# A helical minibinder for Adagio protein 1

An exposed phenylalanine sits on a strand of Adagio protein 1, a flowering-plant protein, with aliphatic side chains nearby and a proline-rich loop to one side. An 83-residue helical minibinder is modelled against this surface. All structures and outcomes here are predictions, so experiments could tell a different story.

Target sequence: MEWDSNSESDLSGDEEEEEEEEEEESGEGLLQPSPCGFVVTDALEPDNPLIYVNSVFEMVTGYRAEEVLGRNCRFLQCRGPFAKRRHPLVNPTVVAEIRRCLEEGIEFEGELLNFRKDGSPLMNRLRMTPIYGDDETITHIIGIQVFTEVTLDLGGSGQGTCKSIR

Starting binder: QGNWEKLLEYFGFKNSEELINWFVENFAEAFRRTKGISEGQLERVIRKLREILREAIREFREELESLDLSEEELRRLFEELYR

Modelled complex:
């Protein structure tokens, strides 16, 4: 049974060849040179809701502060604002490590797949660090993100890979 | 002049510390309006924010300098991220 589309590939996108053009070192540790995105959460509230995001975060992700304050940042793991679940290509080991670091009150550093509001993929090199109050209670978490664009390669056996582009 | 300094100049900053100060000032202004935060806690958050921004920038700068990019390539890459 062959899947056939009613093909409304009418997007006059015209020949948009998602060609395999990885000619130049796009996959070679190239990072987009950006002032860092950063966020702060209130760690005294359940699930670490965002209480601040900077303008870089807004510009790169496409989400405005007013639509994300009060939410946990995991929404970036969903492809667009209407997706209900974490995208399958987000590495679950990294997500589990983030949760462990938050629970143990220690810093995290790693990369995970995120998505802009328009659904385009981003790699997020994320650092998270807890801030302690006077009584050694964690009061806030700071998250710093260096985002780079990536192309999703869905040819693997359900594992998929992400490659930096350009 | 390295790739990082070219990028800073593109954004209108003289050096990494000026960029960090800009981030911190914008943050502090918005965050101070949050009810219930003390000046001491604000200072703690700011101090730690500066520390981790410096670390992230240092590492990013090292990676950026390892690439052989023209000024045009550098600018394009950044503009595409911020589209």

At the start, binder helices 2 and 3 cover the target's strands around Phe38 and Ile142, while helix 4 lies near the target's Pro35 and Val60. Each step makes substitutions in the current lead, the best design so far, and is compared with it.

## The charged rim and the strand face

What comes of G40K/E80R? The pair is favored by the calculation and becomes the current lead. In helix 3, Gly40 has no steady contact, whereas Lys40 grazes the target's Asp134. In helix 4, Glu80 sits near the target's like-charged Glu149; Arg80 forms a salt bridge with it and a backbone hydrogen bond with target Arg116. Replacing repulsion with attraction plausibly helps, though neither substitution is tested alone.

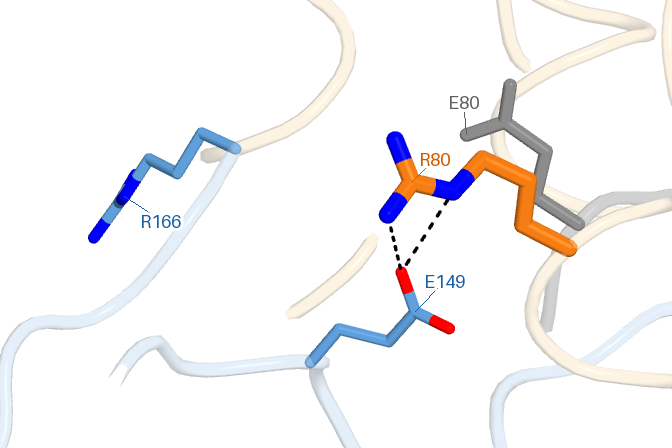
E80R near target Glu149 and Arg166, with the old side chain gray, the new one orange and target residues blue. Dashes in these pictures mark polar contacts in a single prediction; some don't hold up in repeat predictions, and the text doesn't count them.

How does F31I/L49F/E55Y fare? The calculation strongly disfavors it. Ile31 in helix 2 keeps target Ile51 and adds Val40, Phe49 in helix 3 meets target Phe38 and Ile142 as leucine does, and position 55 still only brushes target Arg127. However, the binder shifts, and its Phe27 loses the target's Phe38. A ring at 49 may be too bulky, but the blame cannot be divided.

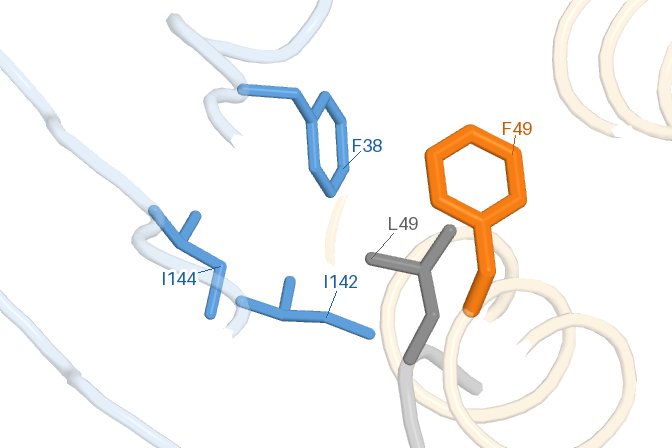
L49F beside target Phe38, Ile142 and Ile144.

What about F11V/Q41L/L81F? This set is also heavily disfavored. Val11 in helix 1 loses phenylalanine's contact with target Pro33. Leu41 trades a hydrogen bond to target Thr139 for packing on Ile131. Phe81 gives up leucine's contacts with target Arg116 and Thr148 and only skims Pro35. The pose moves, perhaps because several anchors go together.

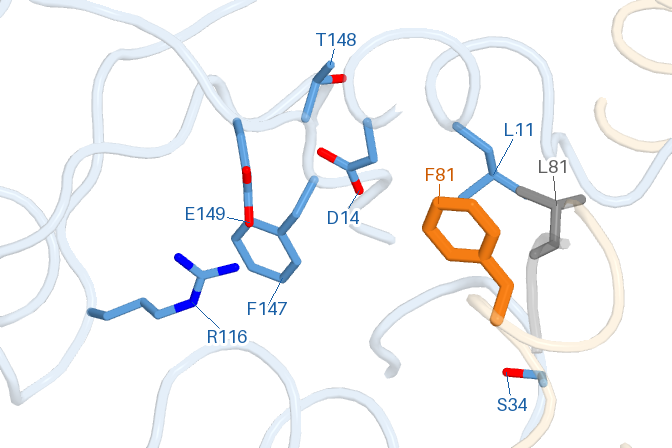
L81F with target Ser34, Arg116, Phe147, Thr148 and Glu149 among the residues drawn.

Where does Q41M/K48L/E59A lead? It is strongly disfavored, and the model cannot place the binder reliably. In the current lead, Gln41 hydrogen-bonds to target Thr139, Lys48 pairs with target Glu107 while lying across Thr129, Ile131 and Ile142, and Glu59 pairs with target Arg127. Nonpolar replacements cannot form these polar links, which may explain the result.

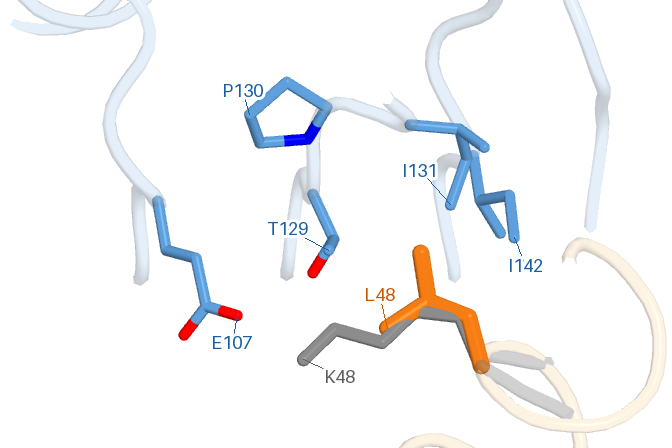
K48L, laid onto the earlier design's pose, near target Glu107, Thr129, Ile131 and Ile142.

What happens with L7I/F27L/L81Q? The calculation disfavors it by a wide margin. Position 7 has no steady target contact either way. Phe27 spans the target's Phe38, Val40 and Tyr52, but the smaller Leu27 reaches only Tyr52. Gln81 replaces leucine's contacts with a hydrogen bond to the backbone of target Phe147. Lost hydrophobic coverage is a likely contributor.

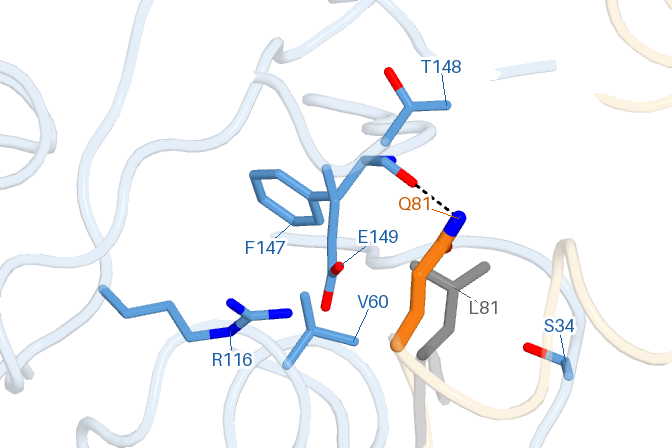
L81Q near target Ser34, Val60, Arg116, Phe147 and Thr148.

Does the single substitution L49I matter? It is sharply disfavored. Both isomers rest on the target's Phe38 and Ile142, although binder Phe78 and Tyr82 now lose target Ser34. The local contacts do not explain so large an effect. This spot may need leucine's particular shape, which would also fit the earlier result with phenylalanine.

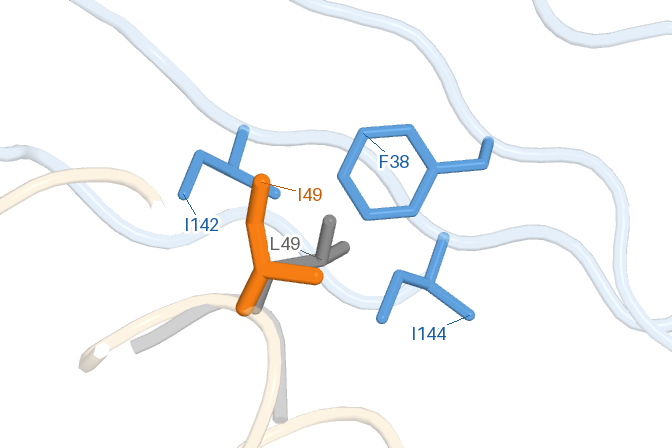
L49I beside target Phe38, Ile142 and Ile144.

And the reverse exchange one turn along, I52L? The calculation favors it, giving a new current lead. Leu52 touches the same target residues as isoleucine, Thr129, Ile142 and Ile144, and some contacts elsewhere disappear, so the contacts do not account for the gain. Leucine branches farther from the backbone and suits helices better, which may improve the fit.

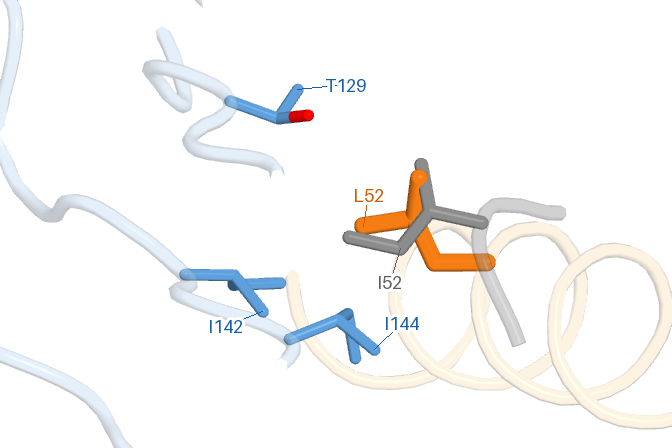
I52L against target Thr129, Ile142 and Ile144.

## The proline-rich loop and the neighboring helix

What does F60Q/E63Q/L81F do? It is neither favored nor disfavored, and the current lead stays. Gln60 keeps phenylalanine's packing on target Pro33 and Pro35 and hydrogen-bonds to the Ser34 backbone. Gln63 loses the salt bridge to target Arg125, while Phe81 retains target Ser34 and Val60 and adds Thr148 and Glu149. Gains and losses may cancel.

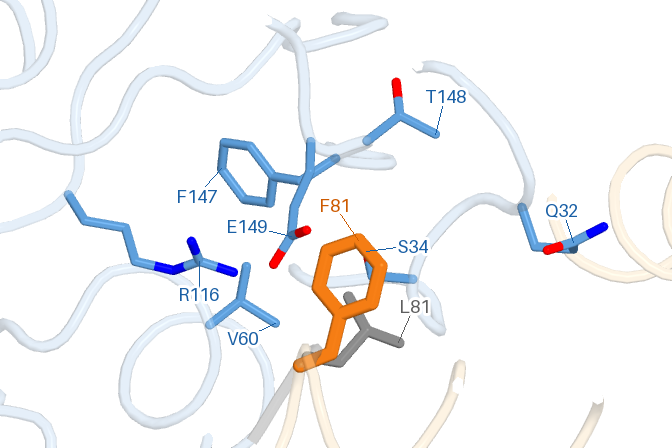
L81F, with the old binder laid onto the new pose, near target Ser34, Val60, Thr148 and Glu149.

How is F23R/Q41N/L81F received? It is disfavored by the calculation, and the pose shifts. Phe23 in helix 2 rests on the target's Phe38 and Val56, which Arg23 merely grazes. The shorter Asn41 loses the hydrogen bond to target Thr139, and Phe81 keeps target Val60 but not Ser34. A charged side chain probably suits the nonpolar patch under position 23 poorly.

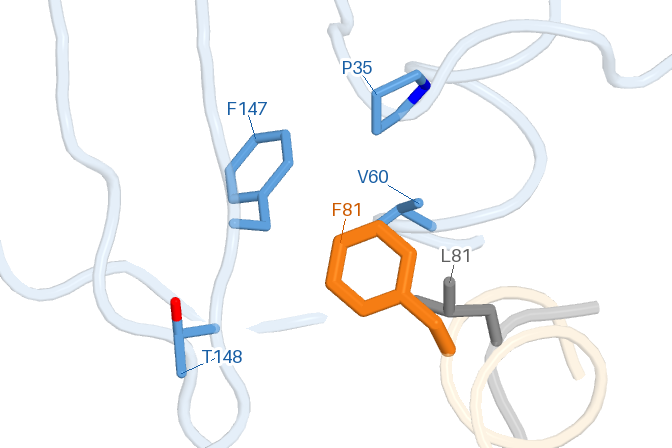
L81F, with the old binder laid onto the new pose, near target Pro35, Val60, Phe147 and Thr148.

What follows from F23Y/L81I? This pair is disfavored too. Tyr23 holds the target's Phe38 but loses Val56, and Ile81 moves from target Ser34 and Val60 to Pro35. Both positions thus let go of the target's helix, which could be the cost.

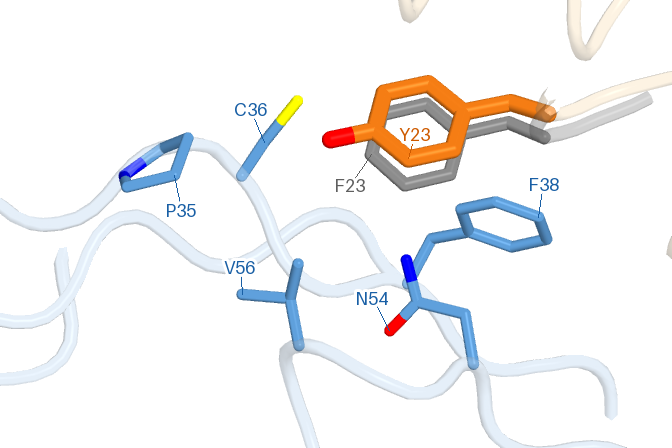
F23Y among target Pro35, Cys36, Phe38, Asn54 and Val56.

What is the effect of N26G/I37L/A56P? The calculation favors the trio, and it is carried forward. Position 26 still barely reaches target Tyr52. Light touches become packing for Leu37, in a binder loop, on target His140, and for Pro56, in helix 3, on target Cys36. Binder Phe27 gains a backbone hydrogen bond with target Tyr52, although the salt bridges of binder Glu63 and Arg80 vanish. Glycine and proline usually destabilize helices, but here they may let the binder settle closer.

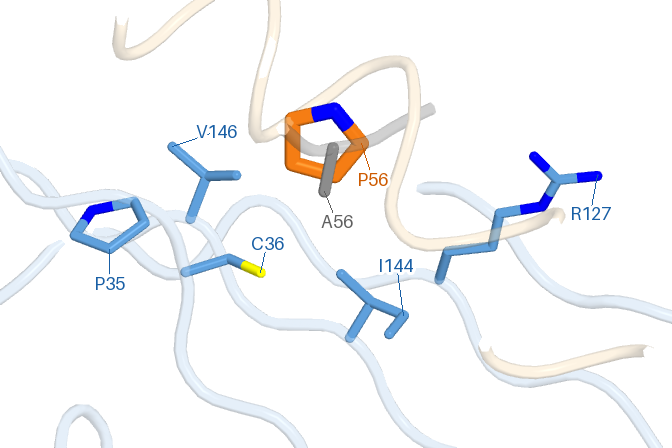
A56P near target Pro35, Cys36, Arg127, Ile144 and Val146.

Does S66A change anything? The calculation shows no real preference, so it is not kept. Neither side chain at this helix 3 position steadily touches the target, and binder Glu63 loses target Pro33 at no evident cost.

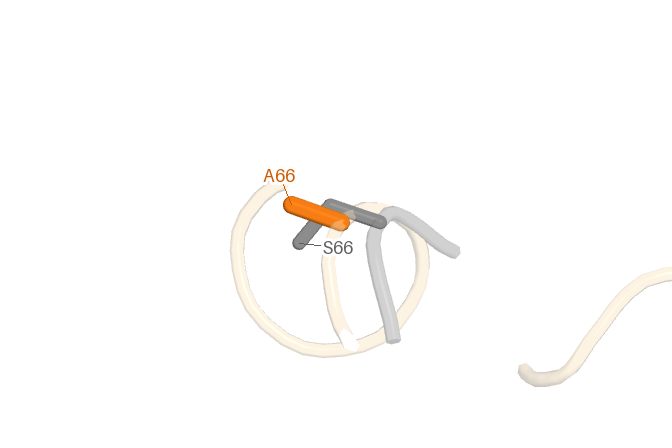
S66A, with no target residue close enough to draw.

How does V24A/V45I/L81Y compare? It is favored and becomes the current lead. Position 24 stays off the target, while Ile45 puts a larger side chain on valine's partners, target Ile131, His140 and Ile142. By now Leu81 lies on target Pro35 and Met59 and has a backbone hydrogen bond with Ser55; Tyr81 keeps these and adds Ser34 and Val56. Binder Arg83 also gains a salt bridge with target Glu58. Fuller packing is a plausible cause, though no substitution can claim it alone.

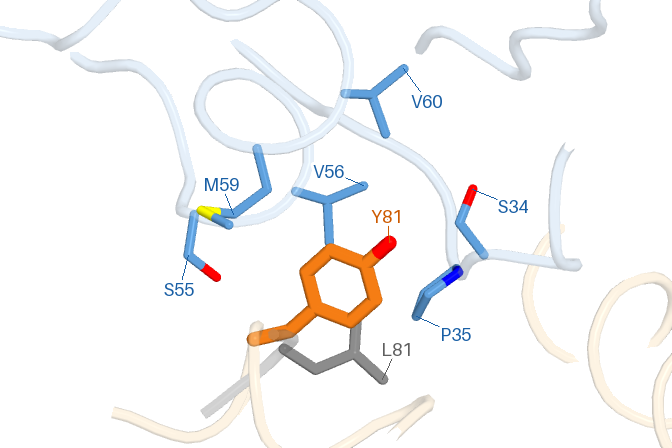
L81Y among target Ser34, Pro35, Ser55, Val56, Met59 and Val60.

## The center and its flanks

What results from L52N/L64W/L77Y? The calculation strongly disfavors it. Asn52 hydrogen-bonds to target Thr129 but abandons leucine's packing on Arg127, Ile142 and Ile144. Trp64 loses a faint contact with target Pro33, and Tyr77 loses leucine's hold on target Gln32 and Pro33. The new hydrogen bond seems a poor trade for that packing.

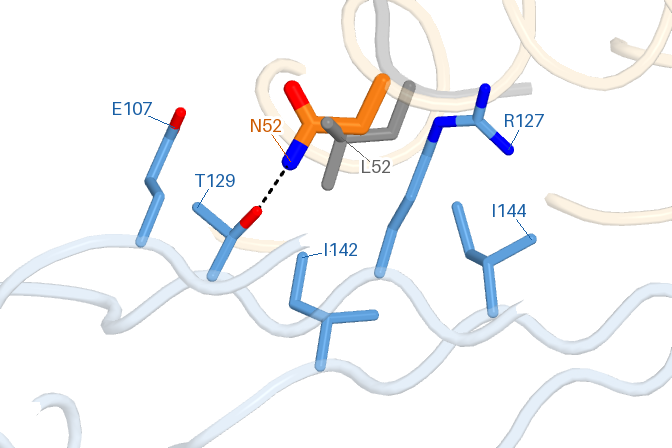
L52N near target Glu107, Arg127, Thr129, Ile142 and Ile144.

What about S66A/R75E? The pair is disfavored. Neither position steadily contacts the target before or after, yet Leu77, Phe78 and Arg80 in binder helix 4 lose target Pro33, Pro35 and Met59, respectively. Since S66A was neutral in an earlier lead, the charge reversal in helix 4 is the likelier cause, presumably acting indirectly.

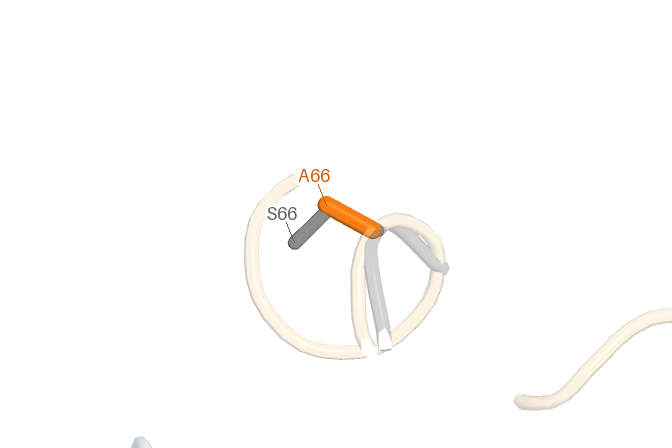
S66A, which has no target residue near enough to show.

How does R54K/L67A turn out? It is heavily disfavored by the calculation. Position 54 makes no steady target contact, and Ala67, in a binder loop, still meets target Pro33 as leucine does. Elsewhere, binder Phe23 loses target Val56 and binder Phe78 loses target Pro35. The substituted residues' own contacts offer little explanation.

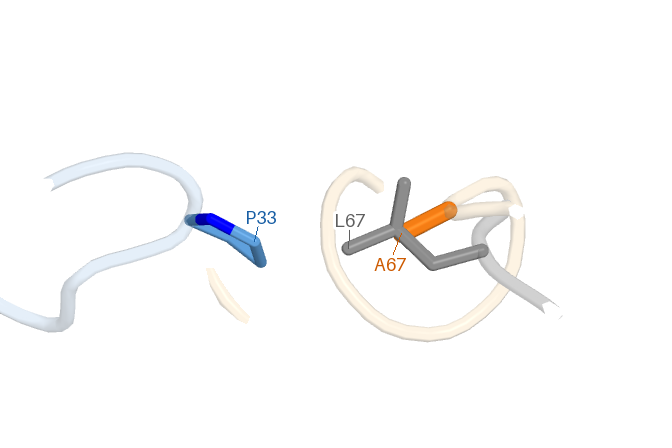
L67A beside target Pro33.

And F23L/R54K? Again the calculation strongly disfavors the pair. Leu23 loses phenylalanine's contacts with target Pro35 and Val56, and the binder shifts. Leucine may lack the ring's reach. Lys54 remains off the target, but it appears in both this step and the previous one, so it could contribute.

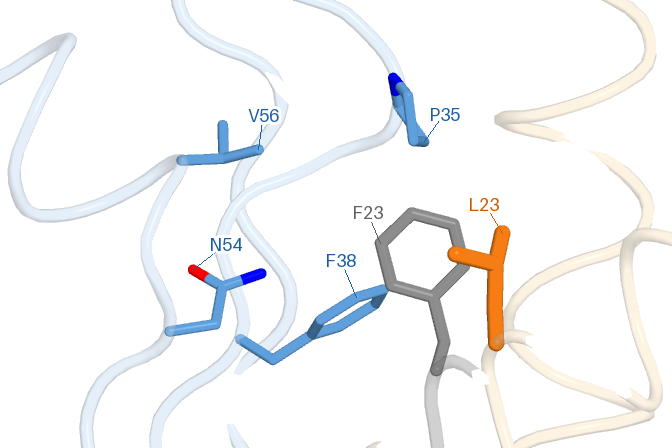
F23L near target Pro35, Phe38, Asn54 and Val56.

What does K48L/F60V/E63A bring? It is disfavored by a large margin, with no dependable placement of the binder. In the current lead, Lys48 lies across target Thr129, Ile131 and Ile142, Phe60 covers target Pro33 to Pro35, and Glu63 rests on Pro33. All are shortened at once. Both sets containing K48L lose the pose, which suggests, without proving, that the lysine matters.

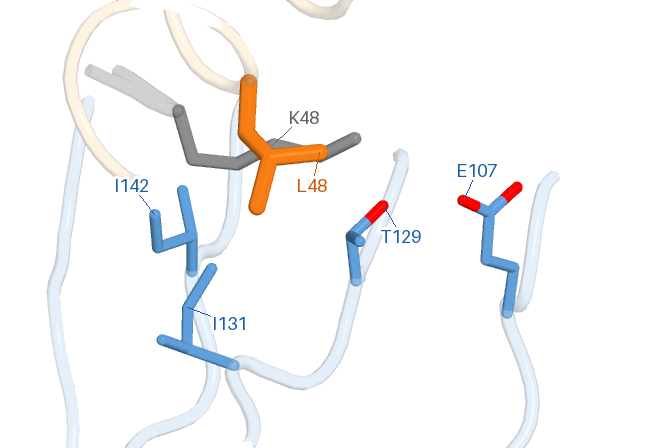
K48L near target Glu107, Thr129, Ile131 and Ile142.

## The whole interface

The best design combines G40K/E80R, I52L, N26G/I37L/A56P and V24A/V45I/L81Y. The calculation strongly favors it over the start and predicts its interface with confidence.

Final binder: QGNWEKLLEYFGFKNSEELINWFAEGFAEAFRRTKGLSEKQLERIIRKLRELLREPIREFREELESLDLSEEELRRLFERYYR

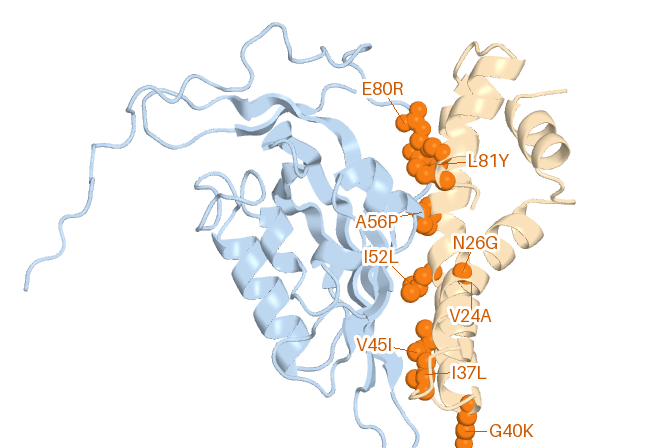
The final complex, with the target pale blue, the binder pale orange and side chains that differ from the start as orange spheres.

The predictions favor a hydrophobic center over the target's Phe38, Ile142 and Ile144, with leucine at binder positions 49 and 52, the best-isolated preferences. With less certainty, they favor isoleucine at 45 and phenylalanines at 23, 27 and 31, which cover target Val56, Phe38, Tyr52 and Ile51. The target's proline-rich loop and adjoining helix are served by binder Pro56, Phe60, Leu77 and Tyr81.

Around this center, the favored designs keep long polar side chains: binder Lys48 across the strands, Gln41 at target Thr139, Lys40 and Arg44 at target Asp134, and Glu59 at target Arg125. The predictions argue against isoleucine at 49 or 52, and more tentatively against a polar residue at 52, replacing the rings at 23 and 27, an acid at 80, or stripping several polar contacts at once. Even positions off the interface, such as 54 and 75, call for caution.